Q: The target is an inhibitor I9 domain-containing protein from Chryseobacterium: MKTYIAVLKKDIDIENLEKELKKKNIKPAAHYTSIGVVKLESEKPVYQKDFEEYFISVEEDKNIKIE

The starting binder is an antibody Fv with heavy and light variable domains: VH: EVQLVESGGGLVQPGGSLRLSCAASGFTLSDYPMNWVRQAPGKGLEWVGEIHLFGGTITTHYAESVKGRFTISRDDSKNSLYLQMNSLKTEDTAVYYCARRIEPTDPSGKEIPYVDPWGQGTTVTVSS VL: DIVMTQTPLSLSVTPGQPASISCKSSQSLKGFEGAKLLNWVLQKPGQSPQRLIYEASNRASGVPDRFSGSGSGTDFTLKISRVEAEDVGVYYCMQLLGGLTFGQGTKLEIK

Folding the sequences together gives this model.
């Protein structure tokens, strides 16, 4: 299970994004609404090109466990 | 008690500059997205911009009407927020408020953002 | 950019009568887990704005239960079941899906 940071495009439909993430077993763990950033959890790699309608970028969060 | 107090407003000529301050008490300003919102005489509320510390990086966002002319900054040692206004225009005449954005997330991952507190405002008048 | 549209822009209400304010957004304000990214803000005469309703329907602390909010997606409503003199002011809907964007405001006056 790895964590990813995704930067959202403007004017996207969050409800539709949520459905698409669920189809690929990707969990949105946090949404930082003011800066348009979503923290994602996934067992498989998350690629920006699979979510071009929604994400400007996706990067693996290599930060250590915080909790 | 959490509180925000703006200062530094005044009369300035078009093309001039002015720096507003917003002092926070009762909370640590760097823990929250902080906003400037303005209100022209007899008009509604207009967002000016936001500053936020996320993952060790300071991010700023501005309304298109002020981009390139206004800069939001903060001084964490003084627990204060600033708005530097350059190339002022008469349409920048307004009461300027600072406001704190709060973004709690419940255990399910649902975000429930709101804005609280608001400062009392400081008046900027841009006039010949 | 998200555009917020309020109707009506002005209300004149006899004390004790109901009031209703509509707010529409140019895009859905639904967040993850059913979040409703809309607040209502009140600015009383001569005062700074203050929080009234968060997540479309939750009253802020100290707000009387005659205020209620409803709606989801793009359509939201604020209702006051029985208007009192202290309710005068300007009501704004505000989206929080990104930066802050406000409706034009609805001025409530007593008839």
């Amino acid at each position: 299970m790895k964590t990813y940071i995704a930067v959202l495009k403007k004017d996207i439909d969050i409800e539709n994004l949520e459905k698409e993430l669920k189809k690929k077993n990707i969990k949105p763990a946090a949404h930082y609404t003011s800066i348009g950033v979503v923290k994602l959890e996934s067992e498989k790699p998350v690629y920006q090109k699979d979510f071009e309608e929604y994400f400007i970028s996706v990067e693996e969060d290599k930060n250590i466990k915080i909790e | 008690e959490v509180q925000l107090v703006e200062s530094g407003g005044g009369l300035v000529q078009p093309g001039g500059s002015l720096r507003l301050s917003c002092a926070a008490s009762g909370f640590t300003l760097s823990d929250y997205p902080m906003n400037w919102v303005r209100q022209a005489p007899g008009k509604g509320l207009e967002w000016v911009g936001e500053i936020h510390l996320f993952g060790g990086t300071i991010t700023t966002h501005y309304a298109e009407s002020v981009k390139g002319r206004f800069t939001i900054s903060r001084d964490d040692s003084k627990n204060s927020l600033y708005l530097q206004m350059n190339s002022l225009k008469t349409e920048d005449t307004a009461v300027y408020y600072c406001a704190r954005r709060i973004e709690p997330t419940d255990p399910s991952g649902k975000e429930i953002p709101y804005v609280d507190p608001w400062g009392q405002g400081t008046t900027v008048t841009v006039s010949s | 950019d998200i555009v917020m549209t309020q109707t009506p822009l002005s209300l004149s209400v006899t004390p004790g009568q109901p009031a209703s304010i509509s707010c529409k957004s140019s895009q859905s304000l639904k967040g993850f887990e059913g979040a409703k990214l809309l607040n209502w803000v009140l600015q009383k005469p001569g005062q700074s704005p203050q929080r009234l309703i968060y997540e479309a329907s939750n009253r802020a602390s100290g707000v009387p239960d005659r205020f209620s909010g409803s709606g989801s997606g793009t359509d939201f409503t604020l209702k006051i079941s029985r208007v009192e003199a202290e309710d005068v002011g300007v009501y704004y809907c505000m989206q929080l899906l990104g930066g802050l964007t406000f409706g034009q405001g609805t001025k409530l006056e007593i008839k």

Where do they meet?

A: The site centres on the target's stretch from Pro28 to Lys39, together with a helix bearing Ile14, Glu15, Leu17 and Glu18. Numbering is sequential along each chain and follows no antibody scheme. All structures and binding outcomes here come from computation rather than measurement.

Q: Take each variant against the best design so far, the incumbent. Light Phe32 rests against the target's Ile14, Leu17, Glu18, Pro28, His31 and Val38. Does the light F32I variant hold on more tightly?

A: Seemingly not; its predicted grip loosens sharply. No reliable bound arrangement emerges, so its contacts are unknown. Isoleucine probably cannot fill this largely hydrophobic patch between helix and strands as the ring does.

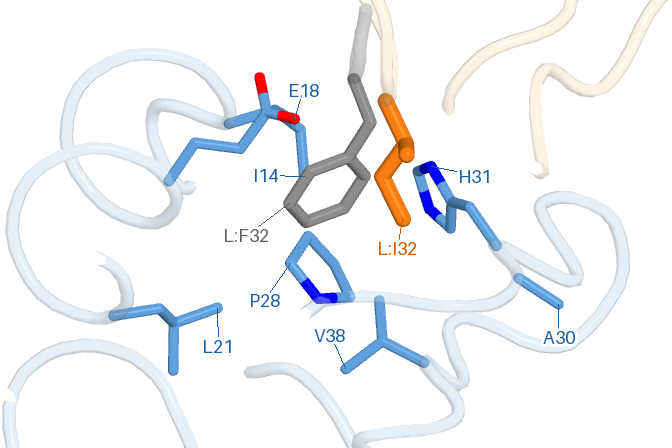
Light F32I is shown with the old side chain gray, the new one orange, and target residues including Ile14, Pro28 and Val38 blue. Here and below, any dashes link polar atoms that lie close in one sampled model; a bond that most other predictions lack is treated as absent in the text.

Q: Heavy Gly55 has no lasting contact with the target. Is heavy G55R positive, negative or null for affinity?

A: Strongly positive in the prediction, and it becomes the incumbent. Arg55 forms a salt bridge with target Asp61. Heavy Glu103 also gains contact with target Tyr32, and light Gly98 a backbone hydrogen bond with target Thr33. Reaching a previously unused negative charge likely explains much of the gain.

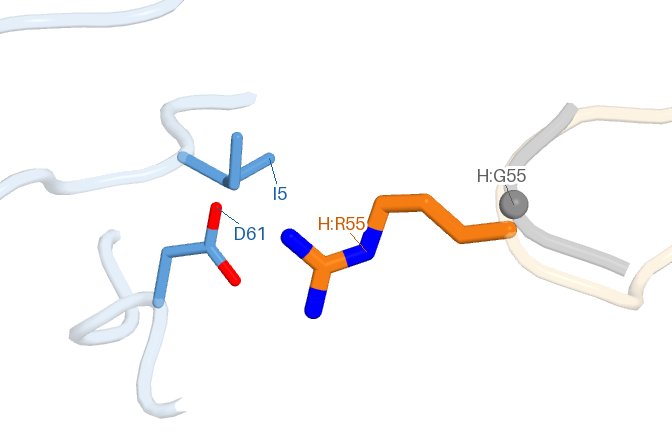
Heavy G55R is shown with target Ile5 and Asp61.

Q: Heavy Glu50 only grazes target Ser34. How does heavy E50N stack up against the incumbent?

A: Roughly level in predicted binding, so Glu50 stays. Asn50 hydrogen-bonds to the Ser34 backbone and light Asp1 pairs with target Lys10, but hydrogen bonds from heavy Glu103 and light Leu96 to target Thr33 disappear. Gains and losses may cancel.

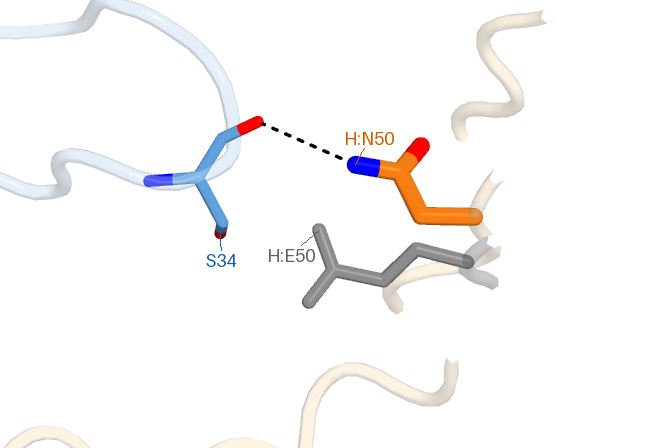
Heavy E50N appears beside target Ser34.

Q: Heavy His52 touches target Ile35, and light Lys30 forms a salt bridge with target Glu15. Do heavy H52I and light K30N together improve recognition?

A: Yes, predicted recognition improves, and both carry forward. Ile52 lies against target Ser34 and Ile35, while Asn30 touches and hydrogen-bonds to Glu15. A hydrophobic partner plausibly suits Ile35, but neither change can be credited separately.

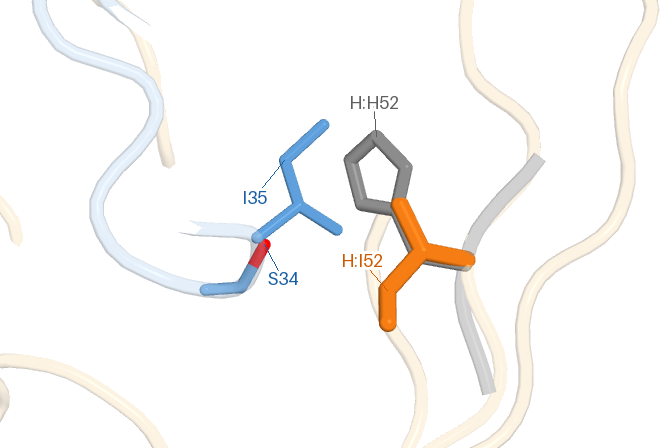
Heavy H52I is drawn with target Ser34 and Ile35.

Q: Heavy Pro33 sits against target Ser34. Does heavy P33L tighten the hold?

A: Seemingly not; the modelled hold is much looser. Leucine scarcely reaches Ser34, and heavy Glu103 loses its hydrogen bonds to that serine, although heavy Arg55 gains contact with target Ile5. Proline's compact, rigid ring may keep this polar cluster aligned.

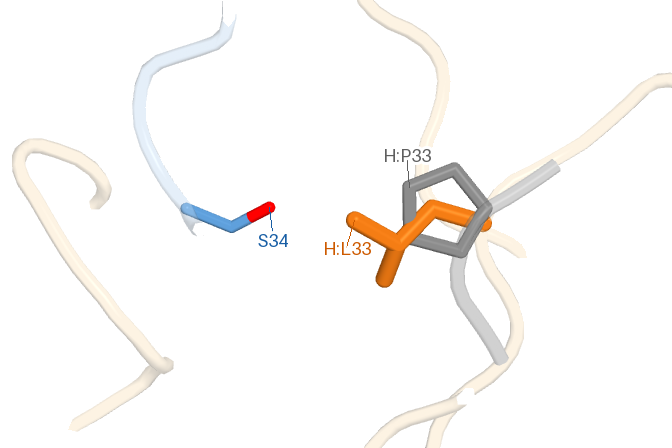
Heavy P33L is shown beside target Ser34.

Q: Heavy Arg55 pairs with target Asp61, while heavy Arg101 hydrogen-bonds to target Thr33 and touches Ser34. How does heavy R55E with heavy R101L rate for affinity?

A: Strongly negative, as computed. Glu55 puts a negative charge near Asp61, Leu101 only brushes Ser34, and heavy Glu103 loses its bond to the Thr33 backbone. Repulsion and lost hydrogen bonds could both contribute, in unknown shares.

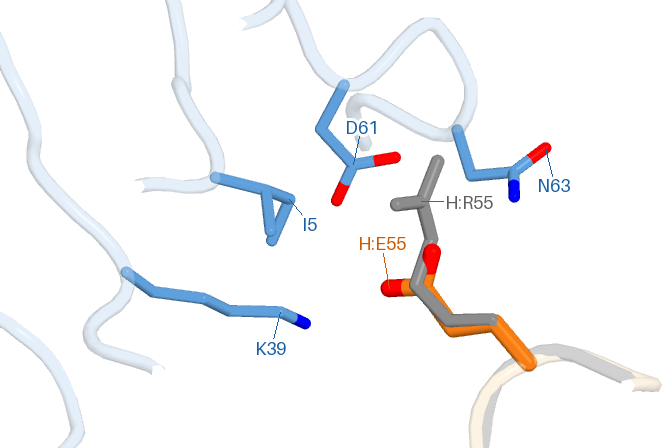
Heavy R55E appears with target Ile5, Lys39, Asp61 and Asn63.

Q: Light Gln27 makes only glancing contact with target Asp11 in the incumbent. Where does light Q27N stand on binding?

A: About level in the prediction, and it is not kept. The shorter amide also just skims Asp11, suggesting that this position contributes little.

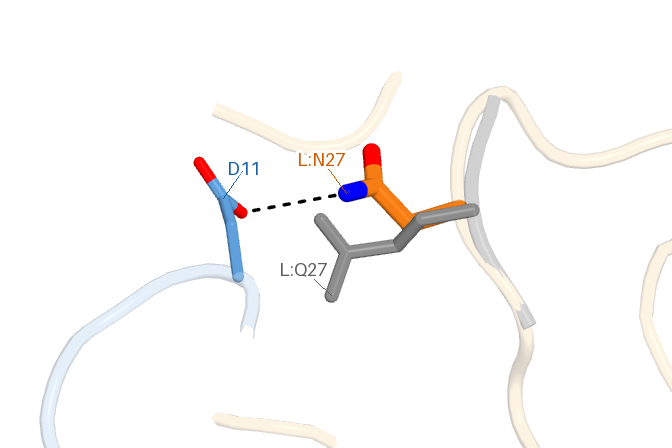
Light Q27N is drawn beside target Asp11.

Q: Heavy Pro113 hardly reaches target Thr33. Does heavy P113H confer improved recognition?

A: Yes, modelled recognition improves, making this the incumbent. His113 settles against Thr33, and heavy Phe54 and Arg55 both gain contact with target Ile5. The larger ring may close a gap and adjust how the heavy chain sits.

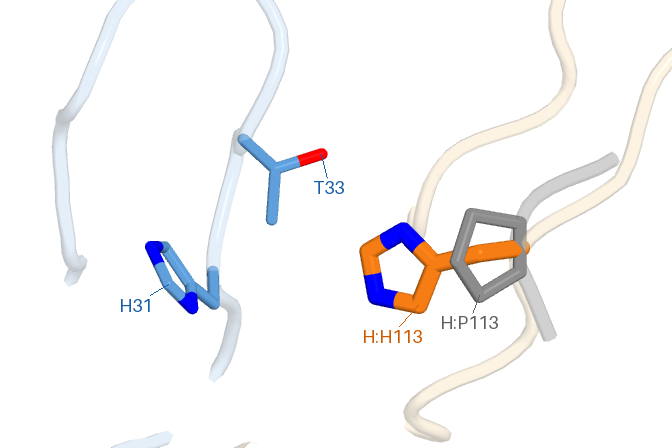
Heavy P113H is shown with target His31 and Thr33.

Q: Heavy Glu50 still grazes target Ser34, and light Phe32 spans the patch between helix and strands. Does heavy E50Y with light F32I grip more tightly?

A: Seemingly not; the predicted grip is far weaker. Tyr50 touches target Ser34 and Ile35 and bonds to the serine's backbone. Ile32 meets target Pro28, Ala30 and His31 but leaves the helix and Val38. Heavy Phe54 also loses target Ile5, and heavy His61 loses target Ile35. Since F32I fares badly alone, it is the likelier cause; the tyrosine's own effect is unresolved.

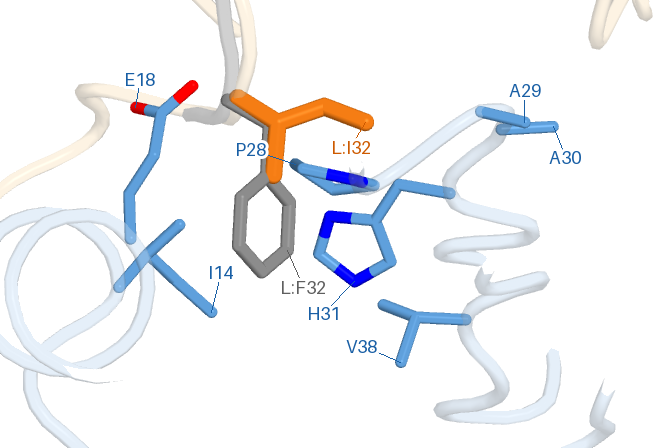
Light F32I appears with target residues including Ile14, Pro28, Ala30 and His31.

Q: Heavy Arg101 bonds to target Thr33 and leans on Ser34. Is heavy R101T positive, negative or null?

A: Negative for predicted affinity. Thr101 makes no such bond and only skims Ser34. Heavy His113 loses Thr33 as well, though heavy Glu111 picks up target Ala30. Threonine can form hydrogen bonds, but presumably lacks the reach needed here.

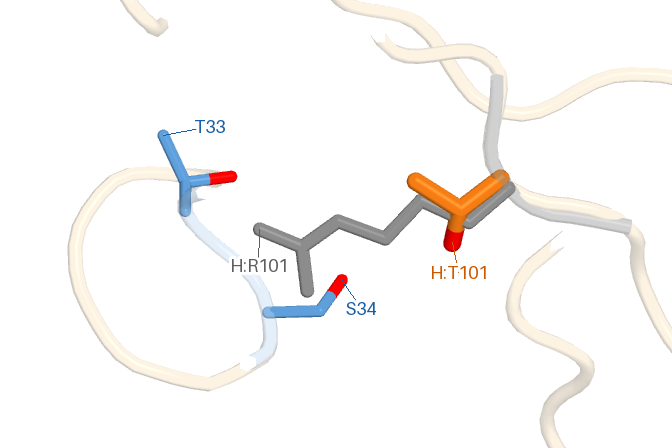
Heavy R101T is drawn with target Thr33 and Ser34.

Q: Heavy Ile52 touches target Ser34 and Ile35, and heavy Phe54 covers target Ile5, Tyr32, Ile35 and Val37. How does heavy I52V with heavy F54N compare with the incumbent?

A: Roughly level in computed binding, so neither is adopted. Both new residues keep only Ile35. Heavy Thr59 gains contact with that isoleucine as heavy His61 loses it, and heavy His113 leaves target Thr33. The contacts do not explain why shedding so much packing costs so little.

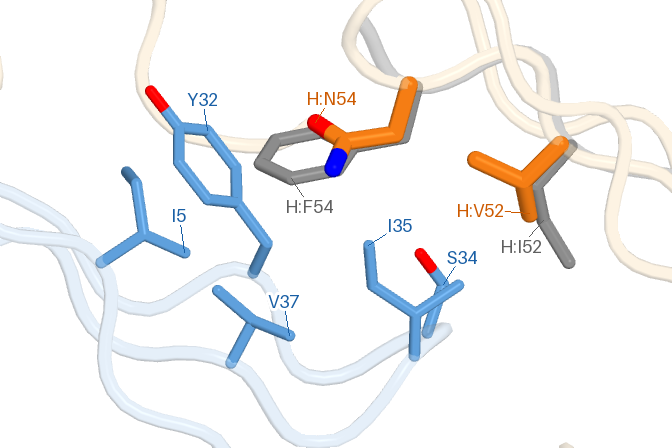
Heavy I52V and F54N are shown with target Ile5, Tyr32, Ser34, Ile35 and Val37.

Q: Heavy Glu111 touches target His31 and hydrogen-bonds to its backbone. Does heavy E111F improve recognition?

A: No; predicted recognition is essentially unaffected, and Glu111 remains. The ring lies along the target from Pro28 to His31, while heavy His113 now bonds to the His31 backbone. The broader contact brings no evident benefit, for reasons that are unclear.

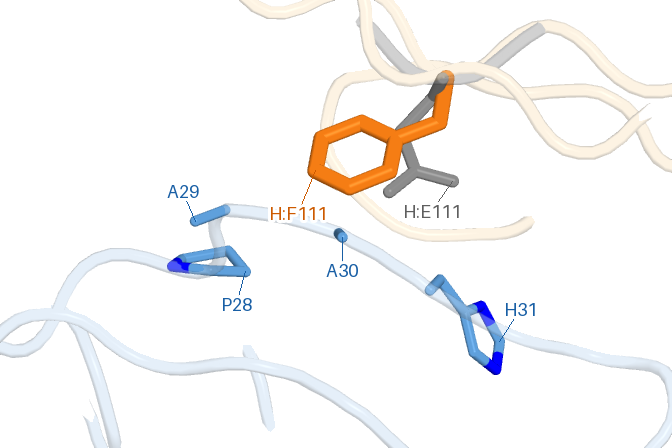
Heavy E111F appears with target Pro28, Ala29, Ala30 and His31.

Q: Light Leu37 rests on target Thr33. Does the light L37H variant hold more firmly?

A: Seemingly not; its modelled grip stays similar, and leucine is retained. Histidine only brushes target His31 and Thr33, so close packing from this position is probably a minor contribution.

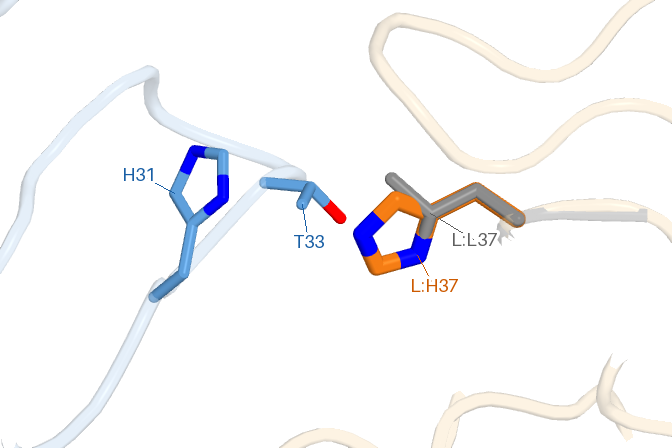
Light L37H is drawn with target His31 and Thr33.

Q: Light Gly31 lightly skims target Ile14 and Glu18. How does light G31W rate for affinity?

A: Strongly negative, by prediction. Tryptophan reaches target Leu8, Ile14, Ala30 and Thr33, and light Gly98 gains a backbone bond to Thr33. However, heavy Glu111 loses its bond to target His31, and light Asn30 its packing against target Glu15. The bulk may displace its neighbours, or the loop may need glycine's flexibility.

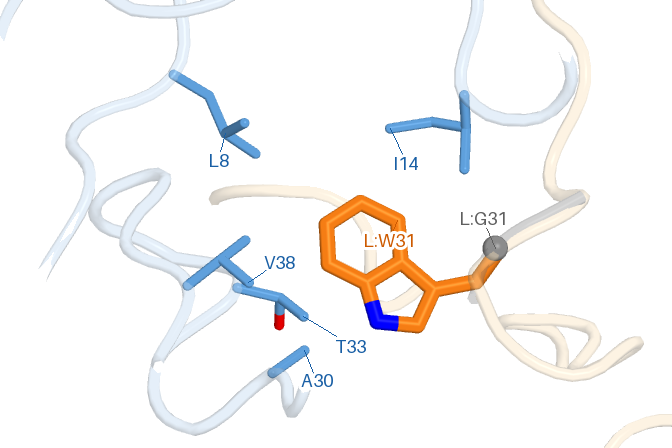
Light G31W is shown with target Leu8, Ile14, Ala30, Thr33 and Val38.

Q: Heavy Arg101 engages target Thr33 and Ser34, and light Phe32 bridges helix and strands. How does heavy R101L with light F32L stack up?

A: Far behind the incumbent in predicted binding. Leu101 loses the Thr33 bond and hardly meets Ser34. Leu32 keeps target Ile14, Glu18, Pro28 and His31 but misses Leu17 and Val38. Heavy His61 and His113 also lose their packing. Both leucines may fall short of their partners, though neither change is isolated.

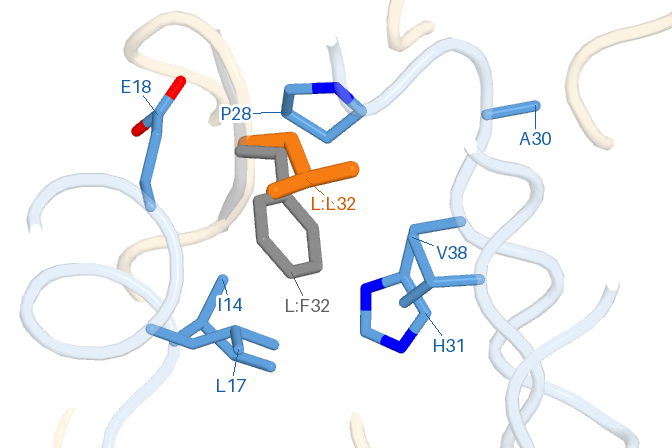
Light F32L appears with target residues including Ile14, Leu17, Pro28 and Val38.

Q: With light Phe32 covering that same patch, target Leu17 and Val38 included, does light F32P improve recognition?

A: No, predicted recognition worsens greatly, and the complex has no dependable placement. Proline lacks the aromatic ring's reach and restricts the backbone, either of which could be responsible.

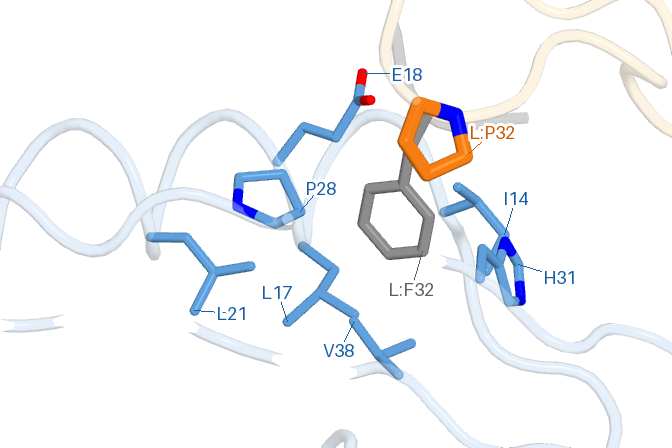
Light F32P is drawn with target residues including Ile14, Leu17, His31 and Val38.

Q: Which design comes out best overall?

A: The one carrying heavy H52I, G55R and P113H with light K30N. It is predicted to bind far better than the start, with a confidently modelled interface. Its sequence is: VH: EVQLVESGGGLVQPGGSLRLSCAASGFTLSDYPMNWVRQAPGKGLEWVGEIILFRGTITTHYAESVKGRFTISRDDSKNSLYLQMNSLKTEDTAVYYCARRIEPTDPSGKEIHYVDPWGQGTTVTVSS VL: DIVMTQTPLSLSVTPGQPASISCKSSQSLNGFEGAKLLNWVLQKPGQSPQRLIYEASNRASGVPDRFSGSGSGTDFTLKISRVEAEDVGVYYCMQLLGGLTFGQGTKLEIK

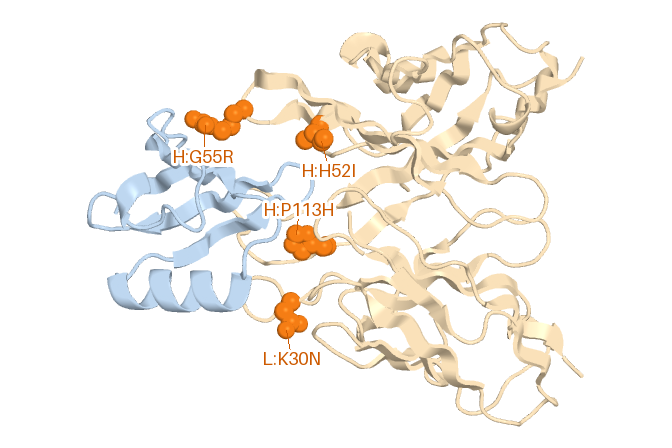
The whole final complex shows the target in pale blue, the binder in pale orange, and side chains that differ from the start as orange spheres.

Q: What does this target want from a binder?

A: The predictions favor phenylalanine at light 32 for the hydrophobic patch between helix and strands, and arginine at heavy 55 opposite target Asp61. Around target Thr33 and Ser34, they favor hydrogen bonds from heavy Arg101 and Glu103, with compact heavy Pro33 and the ring of heavy His113 alongside. Hydrophobic heavy Ile52 by target Ile35 and polar light Asn30 by target Glu15 are supported only as a pair.

The changes at light 27 and 37 and heavy 111, heavy E50N, and the paired heavy I52V and F54N appear tolerated without helping. The predictions argue against smaller aliphatic residues or proline at light 32, bulk at light 31 or heavy 33, a shorter side chain at heavy 101, and probably a negative charge at heavy 55. Added contact alone does not ensure better predicted binding, especially when it costs existing hydrogen bonds.